# Nanobody contacts with a bacterial release factor glutamine methyltransferase

A helical glutamate sat at the centre of the modelled site on the target, a bacterial release factor glutamine methyltransferase. All three CDR loops of the starting nanobody reached it. The structures were computed, and every effect on binding was judged from a prediction model's assessment of the interface, not measured.

Target sequence: MKGMNEAELLFTEVLGYGRVGLYQNRHLLLDEAQSSLIASVLKRRVRGEPLPYILGKTEFMGLHFIVNRCVLIPRPETEILIETALKYVTKSPNHQITRLNILDLGTGSGCIAVSLAKFLPNTTITATDISEEAIEIARQNALINNVEINFLCSDLFNNLKLRTSRFGLIVSNPPYVRRQDLNSLQPEISYEPGIALDGGQDGMDFYRRIIRDVPDHLEEKGFLIIEIGYAQSGPIRKLFEKSGFLEIIDIVKDYNNIDRVIVARKNLR

Starting nanobody: QLQLVESGGGLVQAGGSMRLSCAASRNEFPGYMGWHRQAPGKQRELVAKIKYQKINYADSVKGRFTISRDNTKNTVYLQMNSLKVEDTAVYYCAARTASGVKTYWGQGTQVTVSS

The predicted pose of the binder on its target:
């Protein structure tokens, strides 16, 4: 389940030892360059910089991802979104027989798109983000994980290449932090890009846009699967009801019993 | 509730091979699936596990046992080769989802290795 604790991870990554080598060299004196490097890493950590940014990498869905301050660090809760997508796609006879066309809106590091490509056979995946810098990190992550993904710089659906595209699955972990709450985030989160966090005044700006536009881009029996923030399931359900084109078929809770993922399907009638 | 159905146990001669299967109900996708075993008079111990792409084996079975998974069927397999008498145990399938803290267990299947 767990590999190395934080201290072991820092020393192995900084000094280039494996876990066994770390214990075999416990009496080894550090030279001046090694000591200086360790000290600089520790200063960054003490100031609250997230460990994944210090190391330039993180783990998500058992895969390794490059991260830097241009992308949101993949959250453990977002693994629930992936598992939920796998559940619904593998149950569908059409997606088991025909090539599944997937769209990842706001891909960030590419963690959702890359994970789906690794776990689902016979897919074509398009991943979008408004940030070209995020797209570049996501391309590197697709490369190191040996998956092919079509990356597109876009503000959600605002790109001519998406105008006539239809998808069997659309997934998103959009920004959903209320703008007023951005100043009260934990120190580690302040290192992450504001564009990846800011969901507007009430945290709902991206949900309104996604729910409005997704029906034009879903195949007949396609799914929309989105991550939601704390206490947002009620307001978001109202957005789906007002739309009339998408039916909520599941709301999945996280390990703290908080509503985390909404699954919706296109209404045909 | 994730439900687990094991199959494949039985009697086998030392040096032989056996394959266990465990199918999880498709109402969830468990990111973690694995096998534990409990020999007579001993505590339950991990044999092999797979969490997403990561595989771990107990030292006592490395090189002899192979765990694999079919994600589309929610099914995990344990291929056991070069079986030894000390591999005799009840083998339990285990699974866990990212959304839950609870480990789900199968009913267990007996594996008996005769000399």
């Amino acid at each position: 389940m767990k590999g190395m604790n934080e201290a072991e991870l820092l020393f192995t990554e900084v000094l280039g030892y494996g876990r066994v080598g770390l214990y075999q060299n416990r009496h080894l004196l550090l030279d001046e360059a090694q000591s200086s490097l360790i000290a600089s890493v520790l200063k960054r950590r003490v100031r609250g910089e997230p460990l994944p940014y210090i190391l330039g990498k993180t783990e998500f869905m058992g895969l390794h991802f490059i991260v830097n301050r241009c992308v949101l660090i993949p959250r453990p809760e977002t693994e629930i979104l992936i598992e939920t997508a796998l559940k619904y796609v593998t149950k569908s006879p059409n997606h088991q027989i025909t090539r599944l066309n997937i769209l990842d809106l706001g891909t960030g590091s590419g963690c959702i798109a890359v994970s789906l490509a690794k776990f689902l056979p016979n897919t074509t995946i398009t991943a979008t983000d408004i940030s070209e810098e995020a797209i570049e990190i996501a391309r590197q992550n697709a490369l190191i994980n040996n998956v092919e993904i079509n990356f597109l710089c876009s503000d959600l659906f605002n790109n001519l290449k998406l105008r006539t595209s239809r998808f069997g699955l659309i997934v998103s972990n959009p920004p959903y932090v209320r703008r007023q709450d951005l100043n009260s985030l934990q120190p580690e989160i302040s290192y992450e890009p504001g564009i990846a966090l800011d969901g507007g005044q009430d945290g709902m700006d991206f949900y309104r846009r996604i729910i409005r536009d997704v029906p034009d881009h879903l195949e007949e029996k396609g799914f929309l699967i989105i991550e939601i923030g704390y206490a947002q399931s009620g307001p978001i359900r109202k957005l789906f009801e007002k739309s009339g084109f998408l039916e909520i078929i599941d709301i999945v809770k996280d390990y703290n019993n908080i509503d985390r993922v909404i699954v919706a399907r296109k209404n045909l009638r | 509730q994730l439900q687990l159905v094991e199959s494949g146990g039985g009697l086998v001669q030392a040096g032989g091979s056996m394959r266990l299967s465990c199918a999880a109900s498709r109402n969830e996708f468990p990111g973690y699936m694995g096998w534990h075993r409990q020999a007579p008079g001993k505590q339950r111990e991990l044999v092999a596990k797979i969490k997403y792409q990561k595989i771990n084996y107990a030292d006592s079975v490395k090189g002899r046992f192979t765990i694999s998974r079919d994600n589309t069927k929610n099914t995990v397999y344990l291929q056991m080769n070069s079986l030894k008498v000390e591999d005799t145990a009840v083998y339990y399938c285990a699974a866990r989802t990212a959304s839950g803290v609870k480990t789900y267990w199968g009913q267990g299947t007996q594996v008996t290795v005769s000399s």

That glutamate was Glu83, counting sequentially along each chain rather than by an antibody numbering scheme. Each round was compared with the parent, the best design up to that point.

## CDR2 and the CDR3 edge

Round 1 changed the binder's Gln53 to Ile in CDR2 and Val101 to Phe in CDR3, and the pair underperformed in silico. Gln53 had rested against target Leu63 and Phe119, while Val101 had only grazed target Tyr255. The variant could not be placed reliably, so the cause remained unclear.

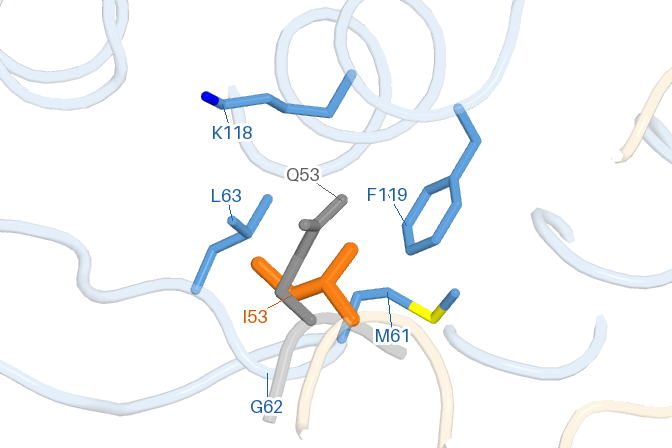
Gln53 to Ile, with the old side chain gray, the new one orange and target residues, including Leu63 and Phe119, blue. Dashes in these pictures mark polar contacts in a single prediction; the text goes by what most predictions agree on, which may be fewer bonds.

In round 2, Val101 to Arg was predicted to boost binding greatly. Where valine had scarcely reached target Tyr255, arginine lay against it and hydrogen-bonded to its backbone and to target Asn256. A long side chain with a polar tip apparently bridged a gap that valine could not. This variant became the parent.

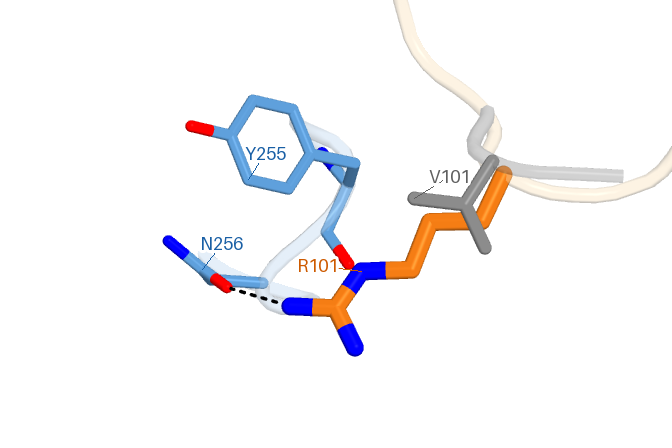
Val101 to Arg beside target Tyr255 and Asn256.

## CDR1 and CDR3 around the Glu83 helix

Round 3 combined Asn27 to Ser in CDR1 with Gly100 to Thr in CDR3, and the predicted effect was positive. Position 27 kept its backbone hydrogen bond to target Lys87, and position 100 still only brushed target Tyr255. Nearby, binder Ser99 traded packing against target Ile80 for a hydrogen bond to the backbone of target Lys253. That shift may explain the gain, though neither mutation could be credited alone. Both were carried forward.

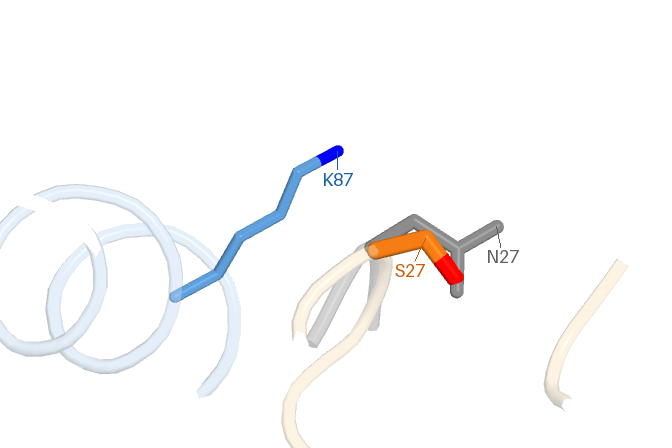
Asn27 to Ser beside target Lys87.

Phe29 to Tyr in CDR1, tried in round 4, left predicted binding essentially unchanged. Either ring lay across target Glu83, Leu86 and Lys87, and the added hydroxyl found no evident partner. The parent kept Phe29.

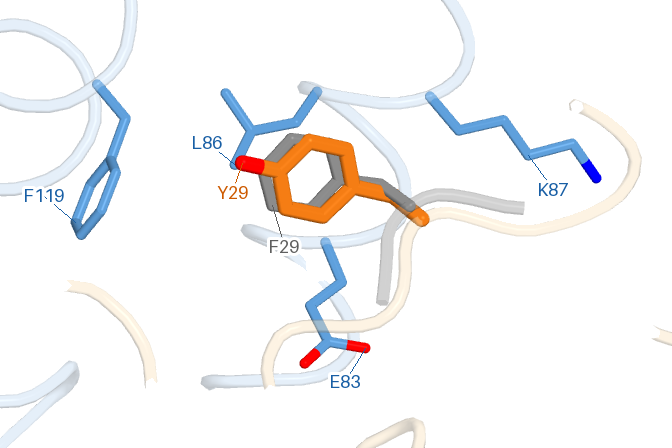
Phe29 to Tyr with target Glu83, Leu86, Lys87 and Phe119.

Round 5 repeated Phe29 to Tyr alongside Thr97 to Leu in CDR3, a combination expected to hurt severely. Thr97 had sat at the fringe of target Glu83, and the variant had no dependable pose. Since Tyr29 alone was neutral, the loss pointed to Leu97 or the pairing, perhaps because a larger nonpolar group fitted poorly beside the carboxylate.

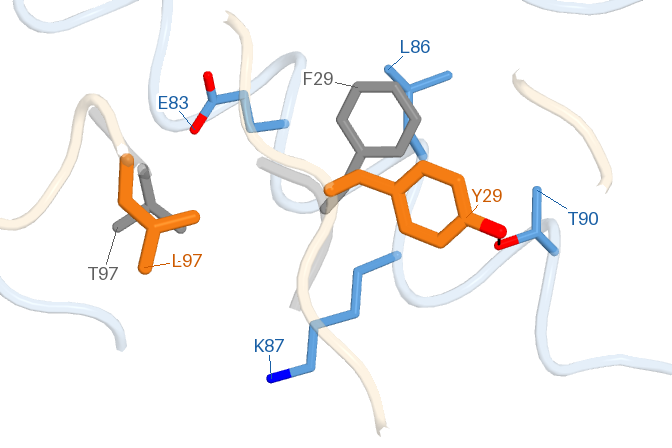
Phe29 to Tyr and Thr97 to Leu with target Glu83, Leu86, Lys87 and Thr90.

## The Leu63 and Phe119 patch and the Tyr255 loop

In round 6, Gln53 to Asn performed about as well as the parent in silico. The shorter amide still met target Phe119 but withdrew from Gly62 and Leu63, suggesting that those contacts were dispensable. Gln53 was retained.

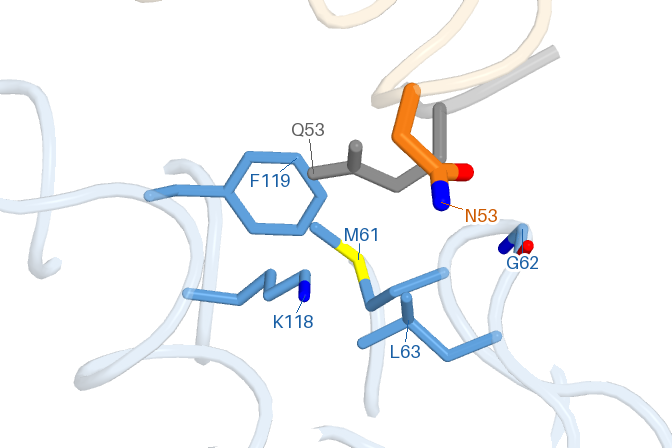
Gln53 to Asn near target Gly62, Leu63 and Phe119.

Gln53 to Ser and Arg101 to Ser, paired in round 7, were predicted to diminish binding. Ser53 exchanged glutamine's packing for a hydrogen bond to the backbone of target Gly62, and Ser101 hardly reached target Tyr255. Binder Ser99 also slipped from target Lys253 back to Ile80. Given round 2, losing arginine's reach was a plausible cause, though it was not isolated here.

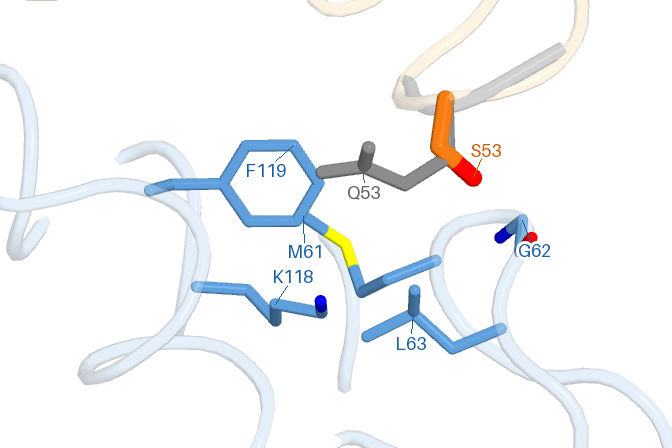
Gln53 to Ser near target Gly62, Leu63 and Phe119.

## The helix face from Glu79 to Lys87

Round 8 changed Phe29 to Lys, with a strongly negative predicted effect. The ring had covered target Glu83, Leu86 and Lys87, and without it no convincing complex emerged. With tyrosine tolerated here, the likely need was a broad aromatic surface, which a flexible, charged chain could not supply.

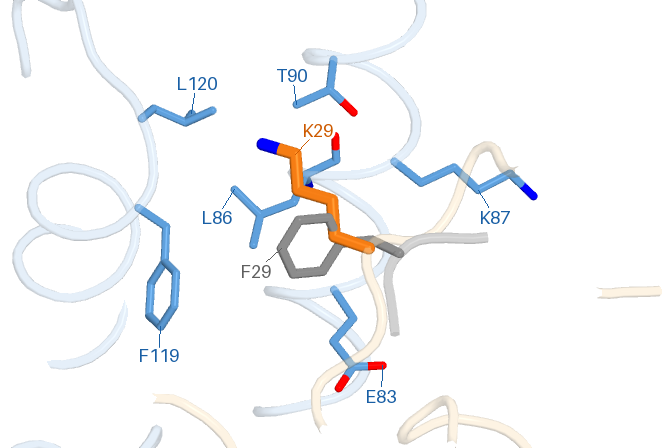
Phe29 to Lys, laid onto the parent's pose, with target Glu83, Leu86 and Lys87.

With Gln53 to Asp and Ala98 to Gly, round 9 underperformed badly in silico. In the parent's CDR3, Ala98 had nestled against target Glu79 and Ile80 while its backbone hydrogen-bonded to Glu83. The variant's placement was uncertain. Glycine may have cost packing and loosened the loop, or aspartate's charge may have suited the nonpolar patch at target Leu63 and Phe119 poorly.

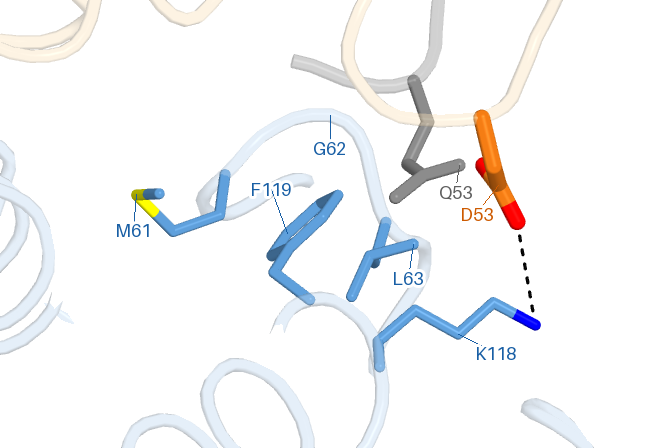
Gln53 to Asp near target Gly62, Leu63 and Phe119.

Round 10 introduced Gly31 to Lys in CDR1 and Ser99 to Met in CDR3, which together were predicted to diminish binding sharply. The backbone of Gly31 had hydrogen-bonded to target Glu83, and Ser99 to the target backbone at Lys253 and Tyr255. Long side chains could have crowded either close approach, but there was no trustworthy pose to check.

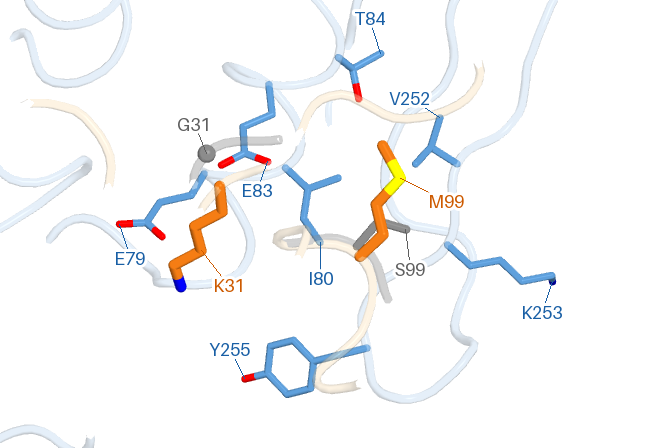
Ser99 to Met and Gly31 to Lys with target Ile80, Glu83, Lys253 and Tyr255.

Glu28 to Lys in CDR1, the sole mutation of round 11, was expected to hurt. Both residues merely skimmed target Lys87, so direct contacts did not explain the result, although repulsion between lysines was possible. Farther away, binder framework residue Thr72 left target Pro121, and binder Ser99 lost its bond to target Lys253.

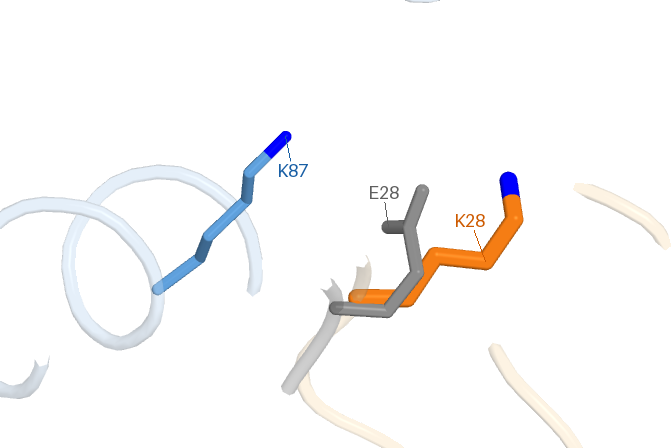
Glu28 to Lys beside target Lys87.

## The surface between Met61 and Glu83

Round 12 made two CDR2 mutations, Lys49 to Met and Tyr52 to Gln, and the predicted effect was negative. Position 49 had no lasting target contact in either form. Tyr52 had fitted among target Met61, Glu79, Glu83 and Phe119, hydrogen-bonding to Glu83, whereas Gln52 lay against Leu63, Lys118 and Phe119. Binder Phe29 and Lys51 picked up contacts, but Gln53 lost target Phe119 and Ser99 lost target Lys253. The rearrangement apparently failed to replace what tyrosine had provided.

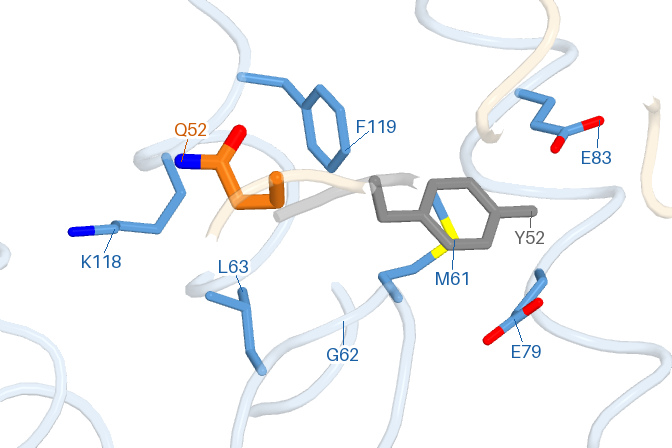
Tyr52 to Gln among target Met61, Leu63, Glu83, Lys118 and Phe119.

In round 13, Tyr52 to Met with Arg101 to Leu underperformed by a wide margin in silico. Met52 kept the target's nonpolar Met61 and Phe119 but gave up Glu79 and Glu83, while Leu101 still leaned on target Tyr255. Binder Ser99 moved from target Lys253 to Ile80. A new salt bridge from binder Lys51 to target Glu79 seemingly could not offset these losses.

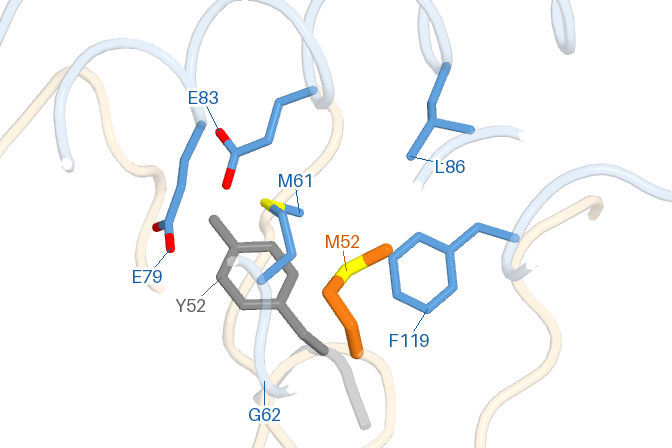
Tyr52 to Met among target Met61, Glu79, Glu83 and Phe119.

Round 14 paired Arg26 to Pro in CDR1 with Tyr52 to Phe and was expected to hurt greatly. Phe52 preserved the ring's packing but, lacking a hydroxyl, lost the hydrogen bond to target Glu83. Pro26 lost arginine's bond to the backbone of target Thr90 and only grazed Lys91. Binder Phe29 and Ala98 also stopped packing against target Glu83 and Ile80, respectively, and Ser99 again swapped target Lys253 for Ile80. Either mutation could have driven the decline.

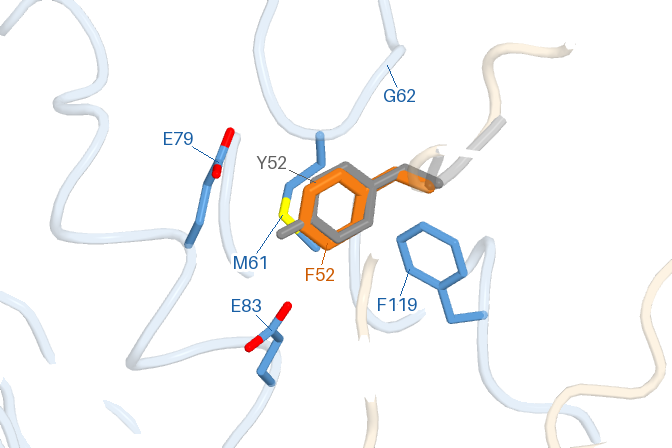
Tyr52 to Phe among target Met61, Glu79, Glu83 and Phe119.

## The acidic residues Glu59, Glu79 and Glu83

For Gly31 to Arg and Thr97 to Lys, in round 15, the predicted effect was strongly negative. Both original residues had lain near target Glu83, with Gly31 bonding to it through its backbone. The variant found no reliable orientation. Although the new charges complemented the glutamate, there may have been too little room for such long side chains.

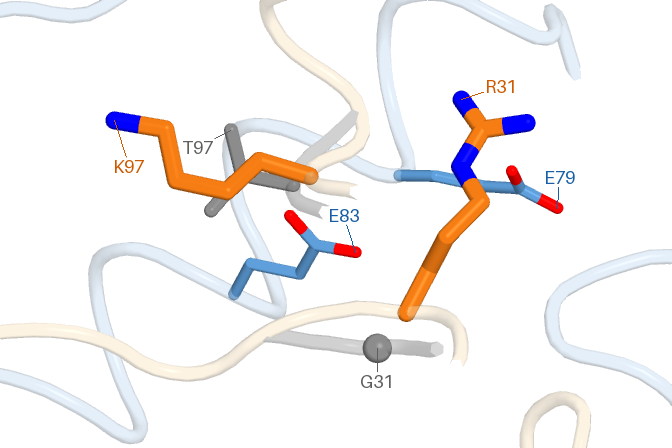
Gly31 to Arg and Thr97 to Lys near target Glu79 and Glu83.

Round 16, Lys54 to Tyr in CDR2 with Ala98 to Ser, was predicted to diminish binding steeply. Tyrosine could not reproduce lysine's salt bridge to target Glu59, and serine added a hydroxyl where alanine had packed against target Glu79 and Ile80. The modelled complex was too uncertain to show which mattered more.

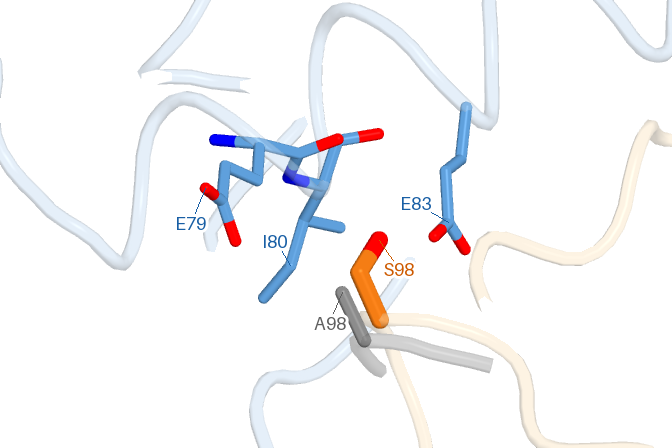
Ala98 to Ser near target Glu79, Ile80 and Glu83.

## The whole interface

The best design was the round 3 variant, carrying Asn27 to Ser, Gly100 to Thr and Val101 to Arg. It far outperformed the start in silico, and its interface was predicted with moderate confidence. Its Arg101 still lay against target Tyr255, though without the hydrogen bonds seen in round 2.

Final nanobody: QLQLVESGGGLVQAGGSMRLSCAASRSEFPGYMGWHRQAPGKQRELVAKIKYQKINYADSVKGRFTISRDNTKNTVYLQMNSLKVEDTAVYYCAARTASTRKTYWGQGTQVTVSS

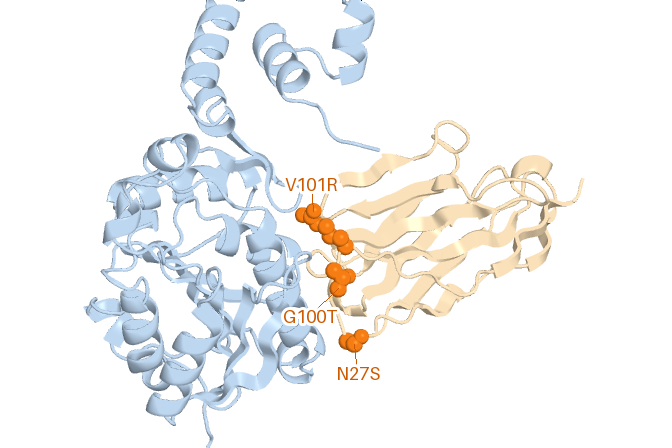
The final complex, with the target pale blue, the binder pale orange and side chains that differ from the start as orange spheres.

The predictions favored a binder that surrounded target Glu83 with hydrogen bonds, from the Tyr52 hydroxyl and the backbones of Gly31 and Ala98. They also favored an aromatic ring at binder position 29, either Phe or Tyr, and arginine's reach from position 101 to target Tyr255. Binder position 53 accepted either amide, and Lys54 complemented target Glu59. The bond from binder Ser99 to target Lys253 accompanied the best design and vanished in several poorer ones.

Lysine at binder position 28 or 29 was disfavored on its own. On the weaker evidence of paired mutations, the predictions also argued against replacing Tyr52 or Ala98, adding bulk at positions 31, 97 or 99, and giving up the polar contacts of Arg26 and Lys54.